# Helical recognition of a RibD-like deaminase by a minibinder

The target is a pyrimidine deaminase RibD-like protein from Actinomycetes, and the binder has 69 residues.

Target sequence: MTDKQYLKDLYWMGESIRESEKCPFDANAFAVGSVVVYDDGSDLGLELARGYSRETGRIHAEESALSKIDADDPRLLKSTIYTTLEPCSIRASGNKSLGFEGCAYLVLARKIPRVVQAWSEPGTFVDCEGKELLRAANVEVVELHELADAAKENNLHLDLSA

Starting binder: QEEEEIAKELEKALEELLSEPGPDFTDEDIVKVIKEVLDKHHISFTREFWRDLQDVLFKFFKKKEEKRK

Co-folded model of the target and the binder:
Amino acid sequence: MTDKQYLKDLYWMGESIRESEKCPFDANAFAVGSVVVYDDGSDLGLELARGYSRETGRIHAEESALSKIDADDPRLLKSTIYTTLEPCSIRASGNKSLGFEGCAYLVLARKIPRVVQAWSEPGTFVDCEGKELLRAANVEVVELHELADAAKENNLHLDLSA
Amino acid sequence: QEEEEIAKELEKALEELLSEPGPDFTDEDIVKVIKEVLDKHHISFTREFWRDLQDVLFKFFKKKEEKRK
């Protein structure tokens, strides 16, 4: 990762953390924020959309952000999605879509080439292997550990022990 | 208060980088300035200072883009 890209990633992960602070409280759910940024050649790029957990209903942050962008928008091919928590490969929903559509698959369907995440939930309770799925499909996944504690701050109501 | 003063010091140092006559600075120069100020004050990324750093970066990059025009 270049020094310029690193500074840009720090900035936009900070925006994602700020988005996560908007989430309606739910004692049993993560508070996640996401921002989609197009690389337009400027130092910070161009924000295309942002979203947060439960912005409407039970929507995930990534779904909310991406729902605001046409699925075939050509700018997505040069975009990074910043999200505070690793995109899940399994959708935790109560209907028949459970288990075959997760936010990692949504990133792939939008052909987004790059994901930046701050932390991953412990694997013992949820089999969330989003970064492995994404990397296997040649998506670059950056784990921005410097902001993991900041991203966890509004998720302390959950048991985050591994 | 101390974190606000550190953020102002960082902002000023980055503005000095923009104001220097001579060859353009590199992305490495930006990172060096940030690390020097943070190390001087023994500051790491924490939930309290990351907001200040983010604000400084935004201002800096906007000023940098304006000066390129």
């Amino acid at each position: 990762m270049t020094d310029k890209q690193y500074l840009k990633d720090l900035y936009w992960m900070g925006e994602s953390i700020r988005e996560s602070e908007k989430c309606p409280f739910d004692a049993n759910a993560f508070a996640v924020g996401s921002v989609v940024v197009y690389d337009d050649g400027s130092d910070l790029g161009l924000e295309l959309a942002r979203g947060y957990s439960r912005e409407t209903g039970r929507i995930h942050a990534e779904e909310s952000a991406l729902s605001k962008i046409d699925a075939d928008d050509p700018r997505l091919l040069k975009s990074t999605i910043y999200t505070t928590l690793e995109p899940c490969s399994i959708r935790a929903s109560g209907n028949k879509s459970l288990g075959f559509e997760g936010c990692a698959y949504l990133v792939l369907a939008r052909k987004i080439p790059r994901v930046v995440q701050a932390w991953s939930e412990p694997g013992t309770f949820v089999d969330c292997e989003g970064k492995e799925l994404l990397r296997a499909a040649n998506v670059e996944v950056v784990e921005l550990h410097e902001l993991a504690d900041a991203a966890k701050e509004n998720n302390l109501h959950l048991d985050l022990s591994a | 208060q101390e974190e606000e003063e550190i953020a102002k010091e960082l902002e000023k140092a980055l503005e000095e980088l923009l104001s220097e006559p001579g060859p353009d600075f590199t992305d490495e120069d930006i990172v060096k300035v940030i690390k020097e100020v943070l190390d001087k004050h023994h500051i790491s990324f924490t939930r309290e200072f990351w907001r200040d750093l983010q604000d400084v970066l935004f201002k800096f990059f906007k000023k940098k883009e304006e000066k390129r025009k």

All structures and binding outcomes here come from computation, not measurement.

The binder rests its second and third helices on a mostly helical surface. Its Ile30, Val31, Ile34, Leu57 and Phe61 surround the target's Leu7, while its Gln54 and Phe58 meet the target's Tyr11. Binder residues Arg51, Asp55 and Lys64 form salt bridges with the target's Glu21, Arg18 and Asp43, respectively. Each step modifies the parent, the best design so far.

## Step 1

Changing Glu28 to Ala, Arg51 to Gln, Gln54 to Leu and Phe58 to Leu together is predicted to hurt binding. Gln51 replaces the salt bridge to the target's Glu21 with a hydrogen bond. Leu54 packs but cannot keep glutamine's hydrogen bonds to the target's Tyr11, Glu15 and Arg18. These polar losses may matter, though no substitution is isolated.

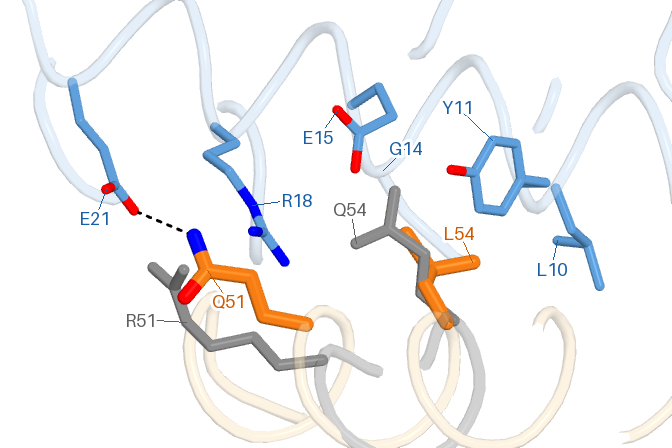
Gln54 to Leu and Arg51 to Gln near target Tyr11, Glu15, Arg18 and Glu21, with old side chains gray, new ones orange and target residues blue. Dashes in these pictures mark polar contacts in a single prediction; a bond that most other predictions lack is treated as absent in the text.

## Step 2

Combining Asp27 to Ala, Arg47 to Ala, Arg51 to Ile and Phe61 to Val sharply reduces predicted binding. No reliable arrangement emerges. The original residues meet the target's Lys4, Ala150, Glu21 and Leu7, respectively, so several parts of the interface are disturbed at once.

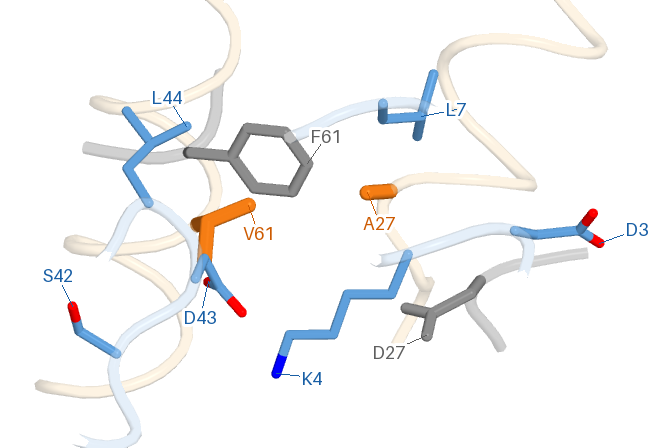
Phe61 to Val and Asp27 to Ala near target Lys4, Leu7 and Leu44, overlaid on the parent's pose.

## Step 3

Carrying Glu28 to Trp, the binder is expected to bind far worse than the parent, and its placement becomes uncertain. This second-helix glutamate only grazes the target's Asp3, so its contacts do not explain the loss.

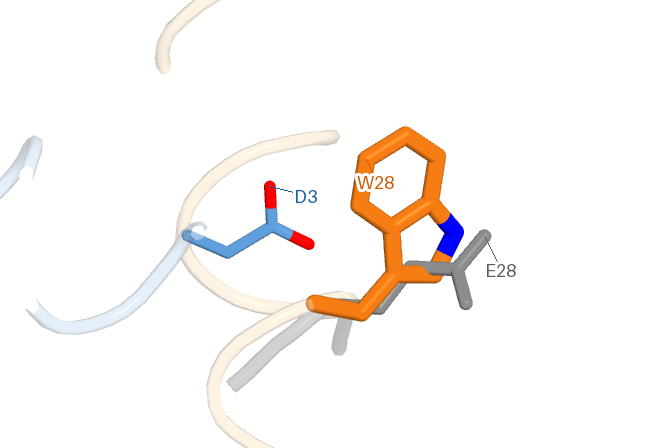
Glu28 to Trp beside target Asp3.

## Step 4

With Gln54 to Ile, Phe61 to Asn, Glu65 to Asp and Arg68 to Gln, the modelled complex is much looser. It has no dependable geometry. Ile54 lacks side-chain hydrogen-bonding groups, and Asn61 removes the ring that meets the target's Leu7 and Leu44; either could contribute.

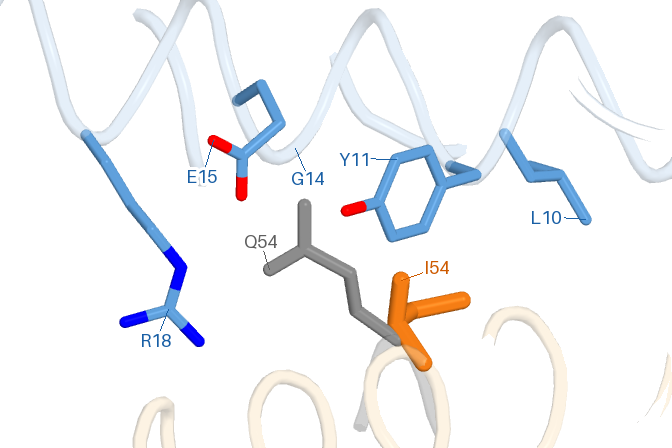
Gln54 to Ile near target Tyr11, Glu15 and Arg18, overlaid on the parent's pose.

## Step 5

For Glu65 to Ile, the computed verdict is unfavorable. The binder's position becomes unclear, although this glutamate, late in the third helix, merely brushes the target's Ser42. The contacts offer no explanation.

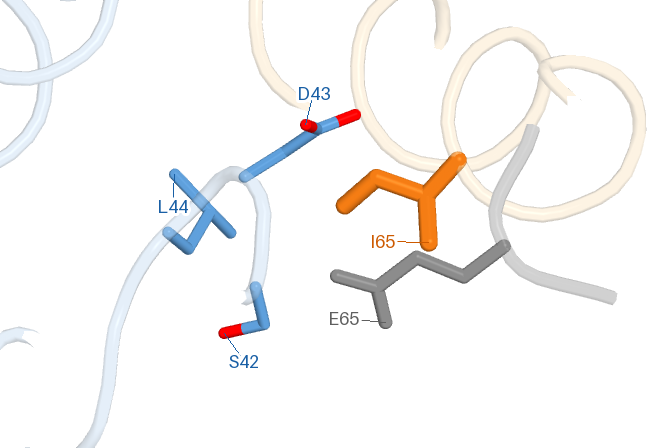
Glu65 to Ile near target Ser42, Asp43 and Leu44.

## Step 6

With Glu28 to Leu, Ile30 to Leu, Val31 to Leu and Phe58 to Trp in place, predicted binding falls steeply. No convincing complex forms. Reshaping the side chains on the target's Leu7 and enlarging the one on its Tyr11 may spoil the fit.

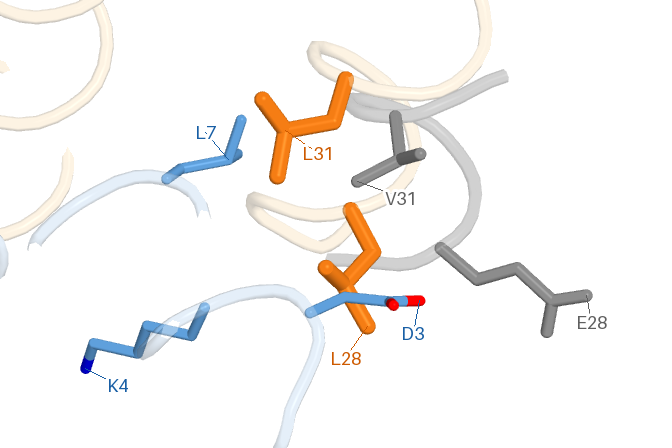
Val31 to Leu and Glu28 to Leu near target Asp3, Lys4 and Leu7, overlaid on the parent's pose.

## Step 7

The Arg51 to Ile change greatly hurts predicted binding and leaves the docking unresolved. Arginine here lies near the target's like-charged Arg18 but pairs with its Glu21. In this parent, the salt bridge may be worth more than relief from the repulsion.

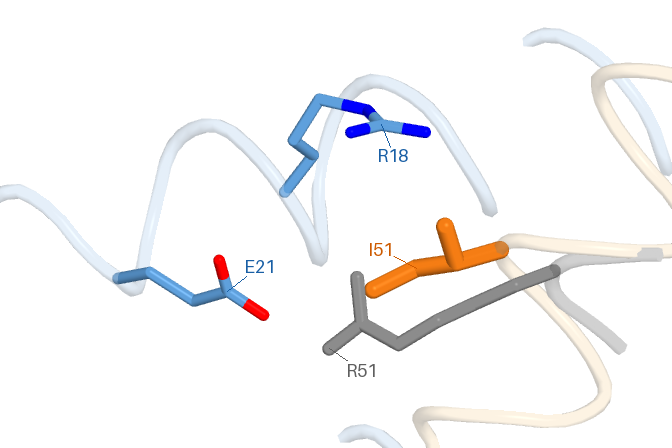
Arg51 to Ile beside target Arg18 and Glu21.

## Step 8

Changing Phe58 to Leu boosts predicted binding, and this variant becomes the parent. Leucine keeps contact with the target's Tyr11 but leaves its Leu44. The binder shifts, bringing its Asp27 against the target's Asp3 and Leu7, while its Trp50 leaves the target's Gly14 and Ile17. The smaller hydrophobic side chain may let the helices settle better.

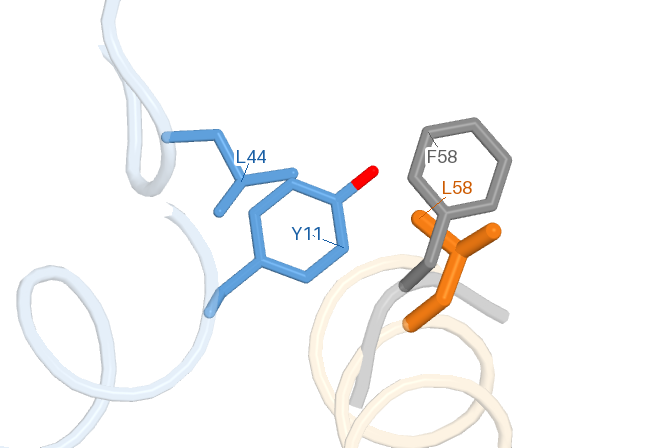
Phe58 to Leu beside target Tyr11 and Leu44.

## Step 9

Carrying Glu28 to Trp, Leu38 to Tyr, Gln54 to Leu and Glu65 to Pro, the binder is expected to bind far worse than the parent. It finds no settled position. Leu54 again removes hydrogen-bonding groups, Tyr38 adds bulk near the target's Glu146, and proline can disrupt a helix, so the cause is ambiguous.

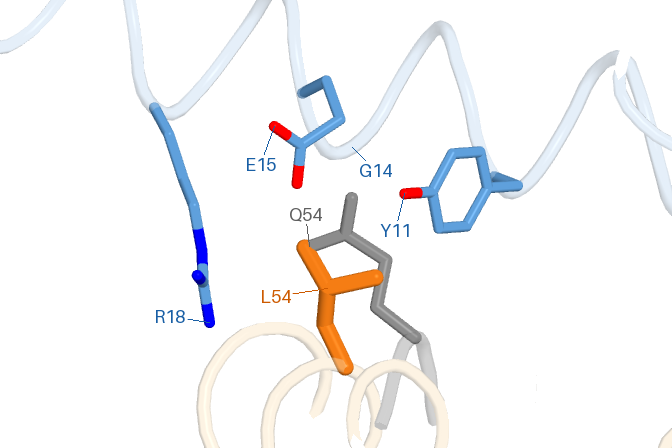
Gln54 to Leu near target Tyr11, Gly14, Glu15 and Arg18.

## Step 10

With Gln54 to His, the modelled complex is much looser, and its geometry is uncertain. Glutamine lies against the target's Gly14 and hydrogen-bonds to its Tyr11 backbone, Glu15 and Arg18. Histidine is also polar, but its rigid ring may not suit this close approach between helices.

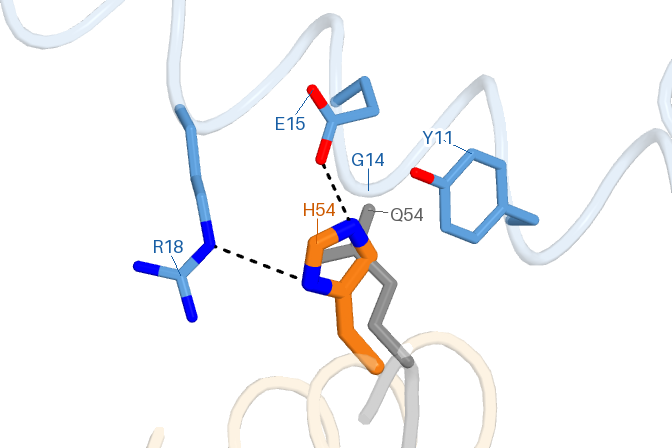
Gln54 to His near target Tyr11, Gly14, Glu15 and Arg18.

## Step 11

For Ile30 to Glu, the computed verdict is unfavorable. Isoleucine packs against the target's Leu7, whereas glutamate hardly reaches it. The binder's Ile34 gains contact with that leucine, but a charged group is probably a poor replacement in this nonpolar cluster.

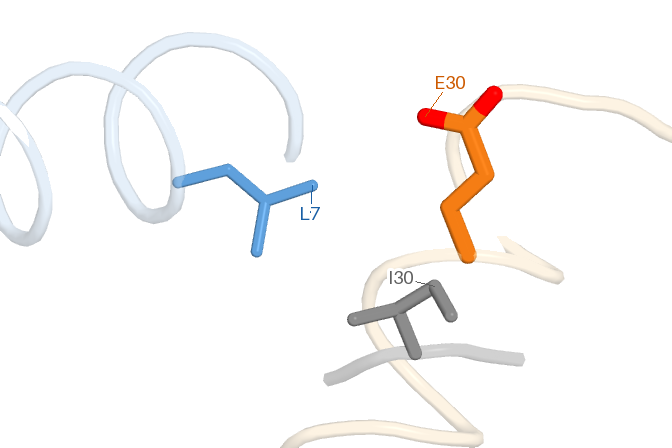
Ile30 to Glu beside target Leu7.

## Step 12

With Arg47 to Ala, Trp50 to Tyr, Arg51 to Ile and Gln54 to Ser in place, predicted binding rises substantially. All four carry forward into the new parent.

Ala47 gives up salt bridges to the target's Glu21 and Glu153 but stays against its Ala150. Tyr50 covers the target's Leu10, Leu147 and Ala150, and Ile51 packs against its Ile17 and Arg18. Ser54 preserves the hydrogen bond to the target's Tyr11 backbone. The binder's Leu53 and Leu57 now reach the target's Leu10.

Smaller side chains may allow closer packing, though none can be credited individually. Ile51, unfavorable alone in step 7, evidently depends on its surroundings.

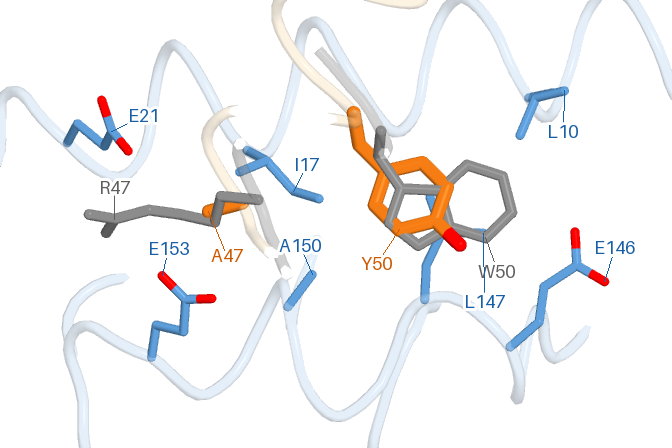
Arg47 to Ala and Trp50 to Tyr near target Leu10, Glu21, Leu147, Ala150 and Glu153.

## Step 13

The Asp27 to Ala change is predicted to hurt binding severely. Aspartate touches the target's Asp3, Lys4 and Leu7; alanine loses Lys4. The binder shifts, and its Ile30 leaves the target's Leu7. An acid near the target's lysine may help position the second helix.

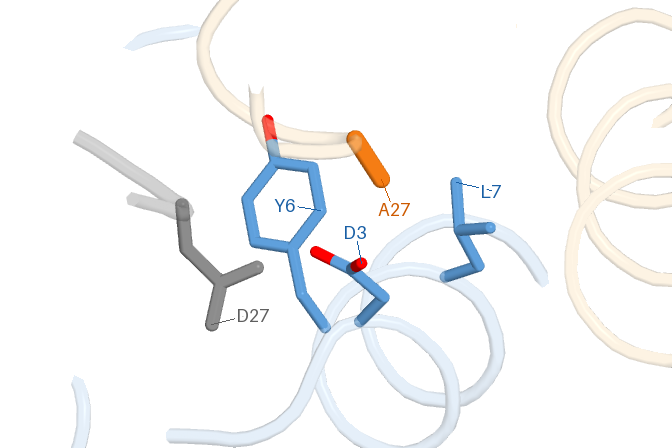
Asp27 to Ala near target Asp3, Tyr6 and Leu7, with the parent overlaid on the new pose.

## Step 14

Changing Leu57 to Ile sharply reduces predicted binding. Isoleucine retains the target's Leu10 and Tyr11 and adds its Leu7, but the binder's Leu58 loses Tyr11 and its Ser54 loses the target's Glu15. Branching nearer the backbone may disturb the neighbors' packing.

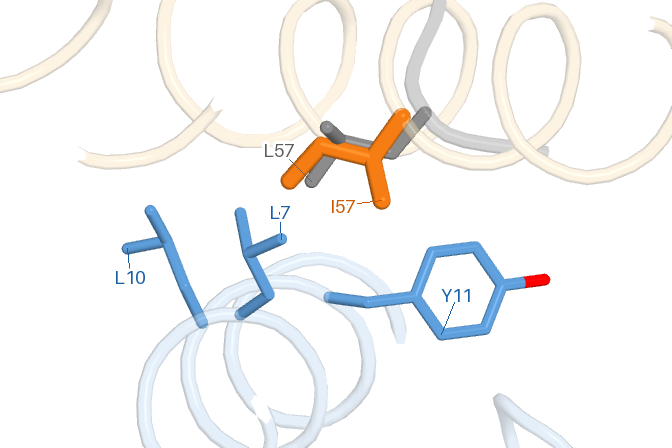
Leu57 to Ile against target Leu7, Leu10 and Tyr11.

## Step 15

Carrying Phe45 to Met, Ser54 to Trp, Leu57 to Met and Lys64 to Glu, the binder is expected to bind far worse than the parent. No trustworthy complex appears. Trp54 may crowd the target helix, and Glu64 puts a like charge where lysine pairs with the target's Asp43.

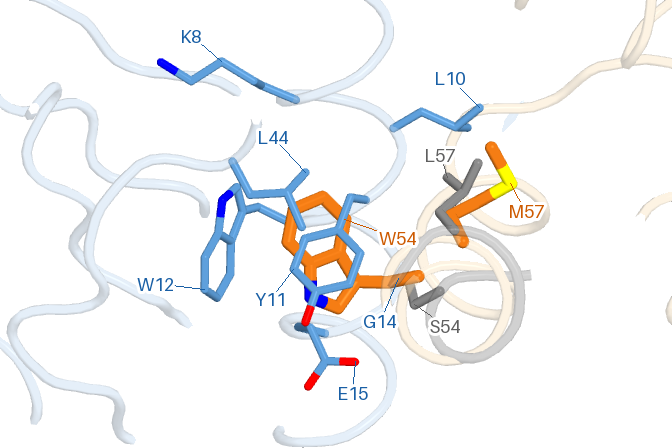
Ser54 to Trp and Leu57 to Met near target Leu10, Tyr11 and Glu15, overlaid on the parent's pose.

## Step 16

With Asp27 to Ala, Val31 to Ala, Thr46 to Ser and Leu58 to Arg, the modelled complex is much looser. Arg58 gains a salt bridge to the target's Glu15 but approaches its Arg18, and both alanines lose contacts. Ala27, already costly alone, may account for part of the decline.

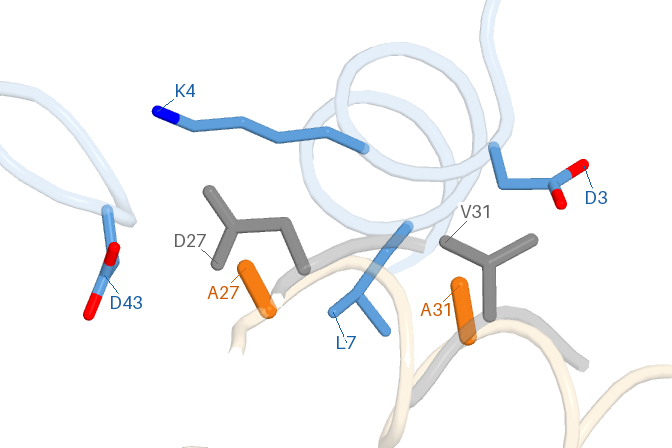
Asp27 to Ala and Val31 to Ala near target Asp3, Lys4 and Leu7, with the parent overlaid on the new pose.

## Step 17

For Val31 to Ala, the computed verdict is strongly unfavorable. Both side chains touch the target's Asp3, Tyr6 and Leu7, so the partners alone do not explain it. Alanine probably fills the space less completely.

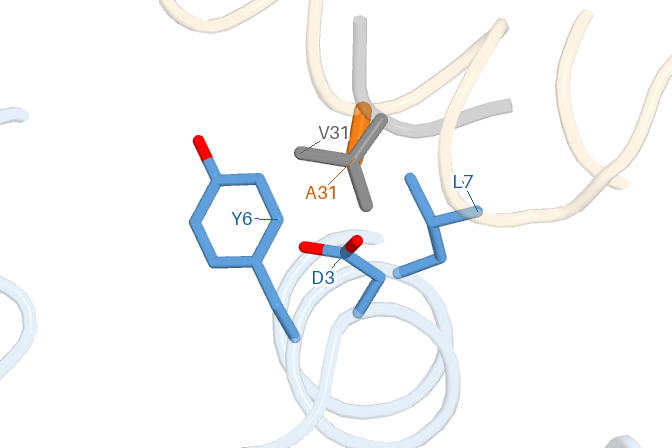
Val31 to Ala against target Asp3, Tyr6 and Leu7.

## What the target favors

The best design comes from step 12 and combines Ala47, Tyr50, Ile51, Ser54 and Leu58. It has a confidently modelled interface and is predicted to bind far better than the start.

Final binder: QEEEEIAKELEKALEELLSEPGPDFTDEDIVKVIKEVLDKHHISFTAEFYIDLSDVLLKFFKKKEEKRK

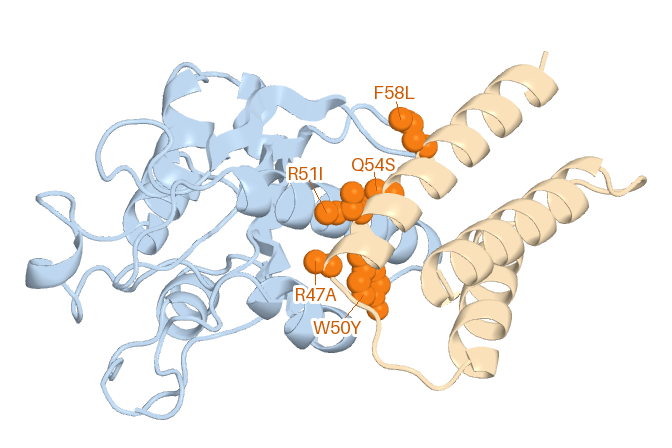
The final complex, with the target pale blue, the binder pale orange and side chains that differ from the start as orange spheres.

The predictions favor closely fitted nonpolar packing around the target's Leu7, Leu10 and Tyr11. The binder supplies Ile30, Val31 and Phe61 for the first, and Tyr50, Leu53, Leu57 and Leu58 for the other two. Shape matters: leucine is preferred to isoleucine at 57 and to phenylalanine at 58.

Ala47, Tyr50, Ile51 and Ser54 are favored as a set, with the small polar serine bonding to the target's backbone. At the edges, the best model keeps the binder's Asp27 beside the target's Lys4, and pairs its Asp55 and Lys64 with the target's Arg18 and Asp43.

The predictions argue against charge at binder position 30, alanine at 27 or 31, and rings at 54. Even lightly engaged positions are sensitive, since tryptophan at 28 and isoleucine at 65 each weaken modelled binding.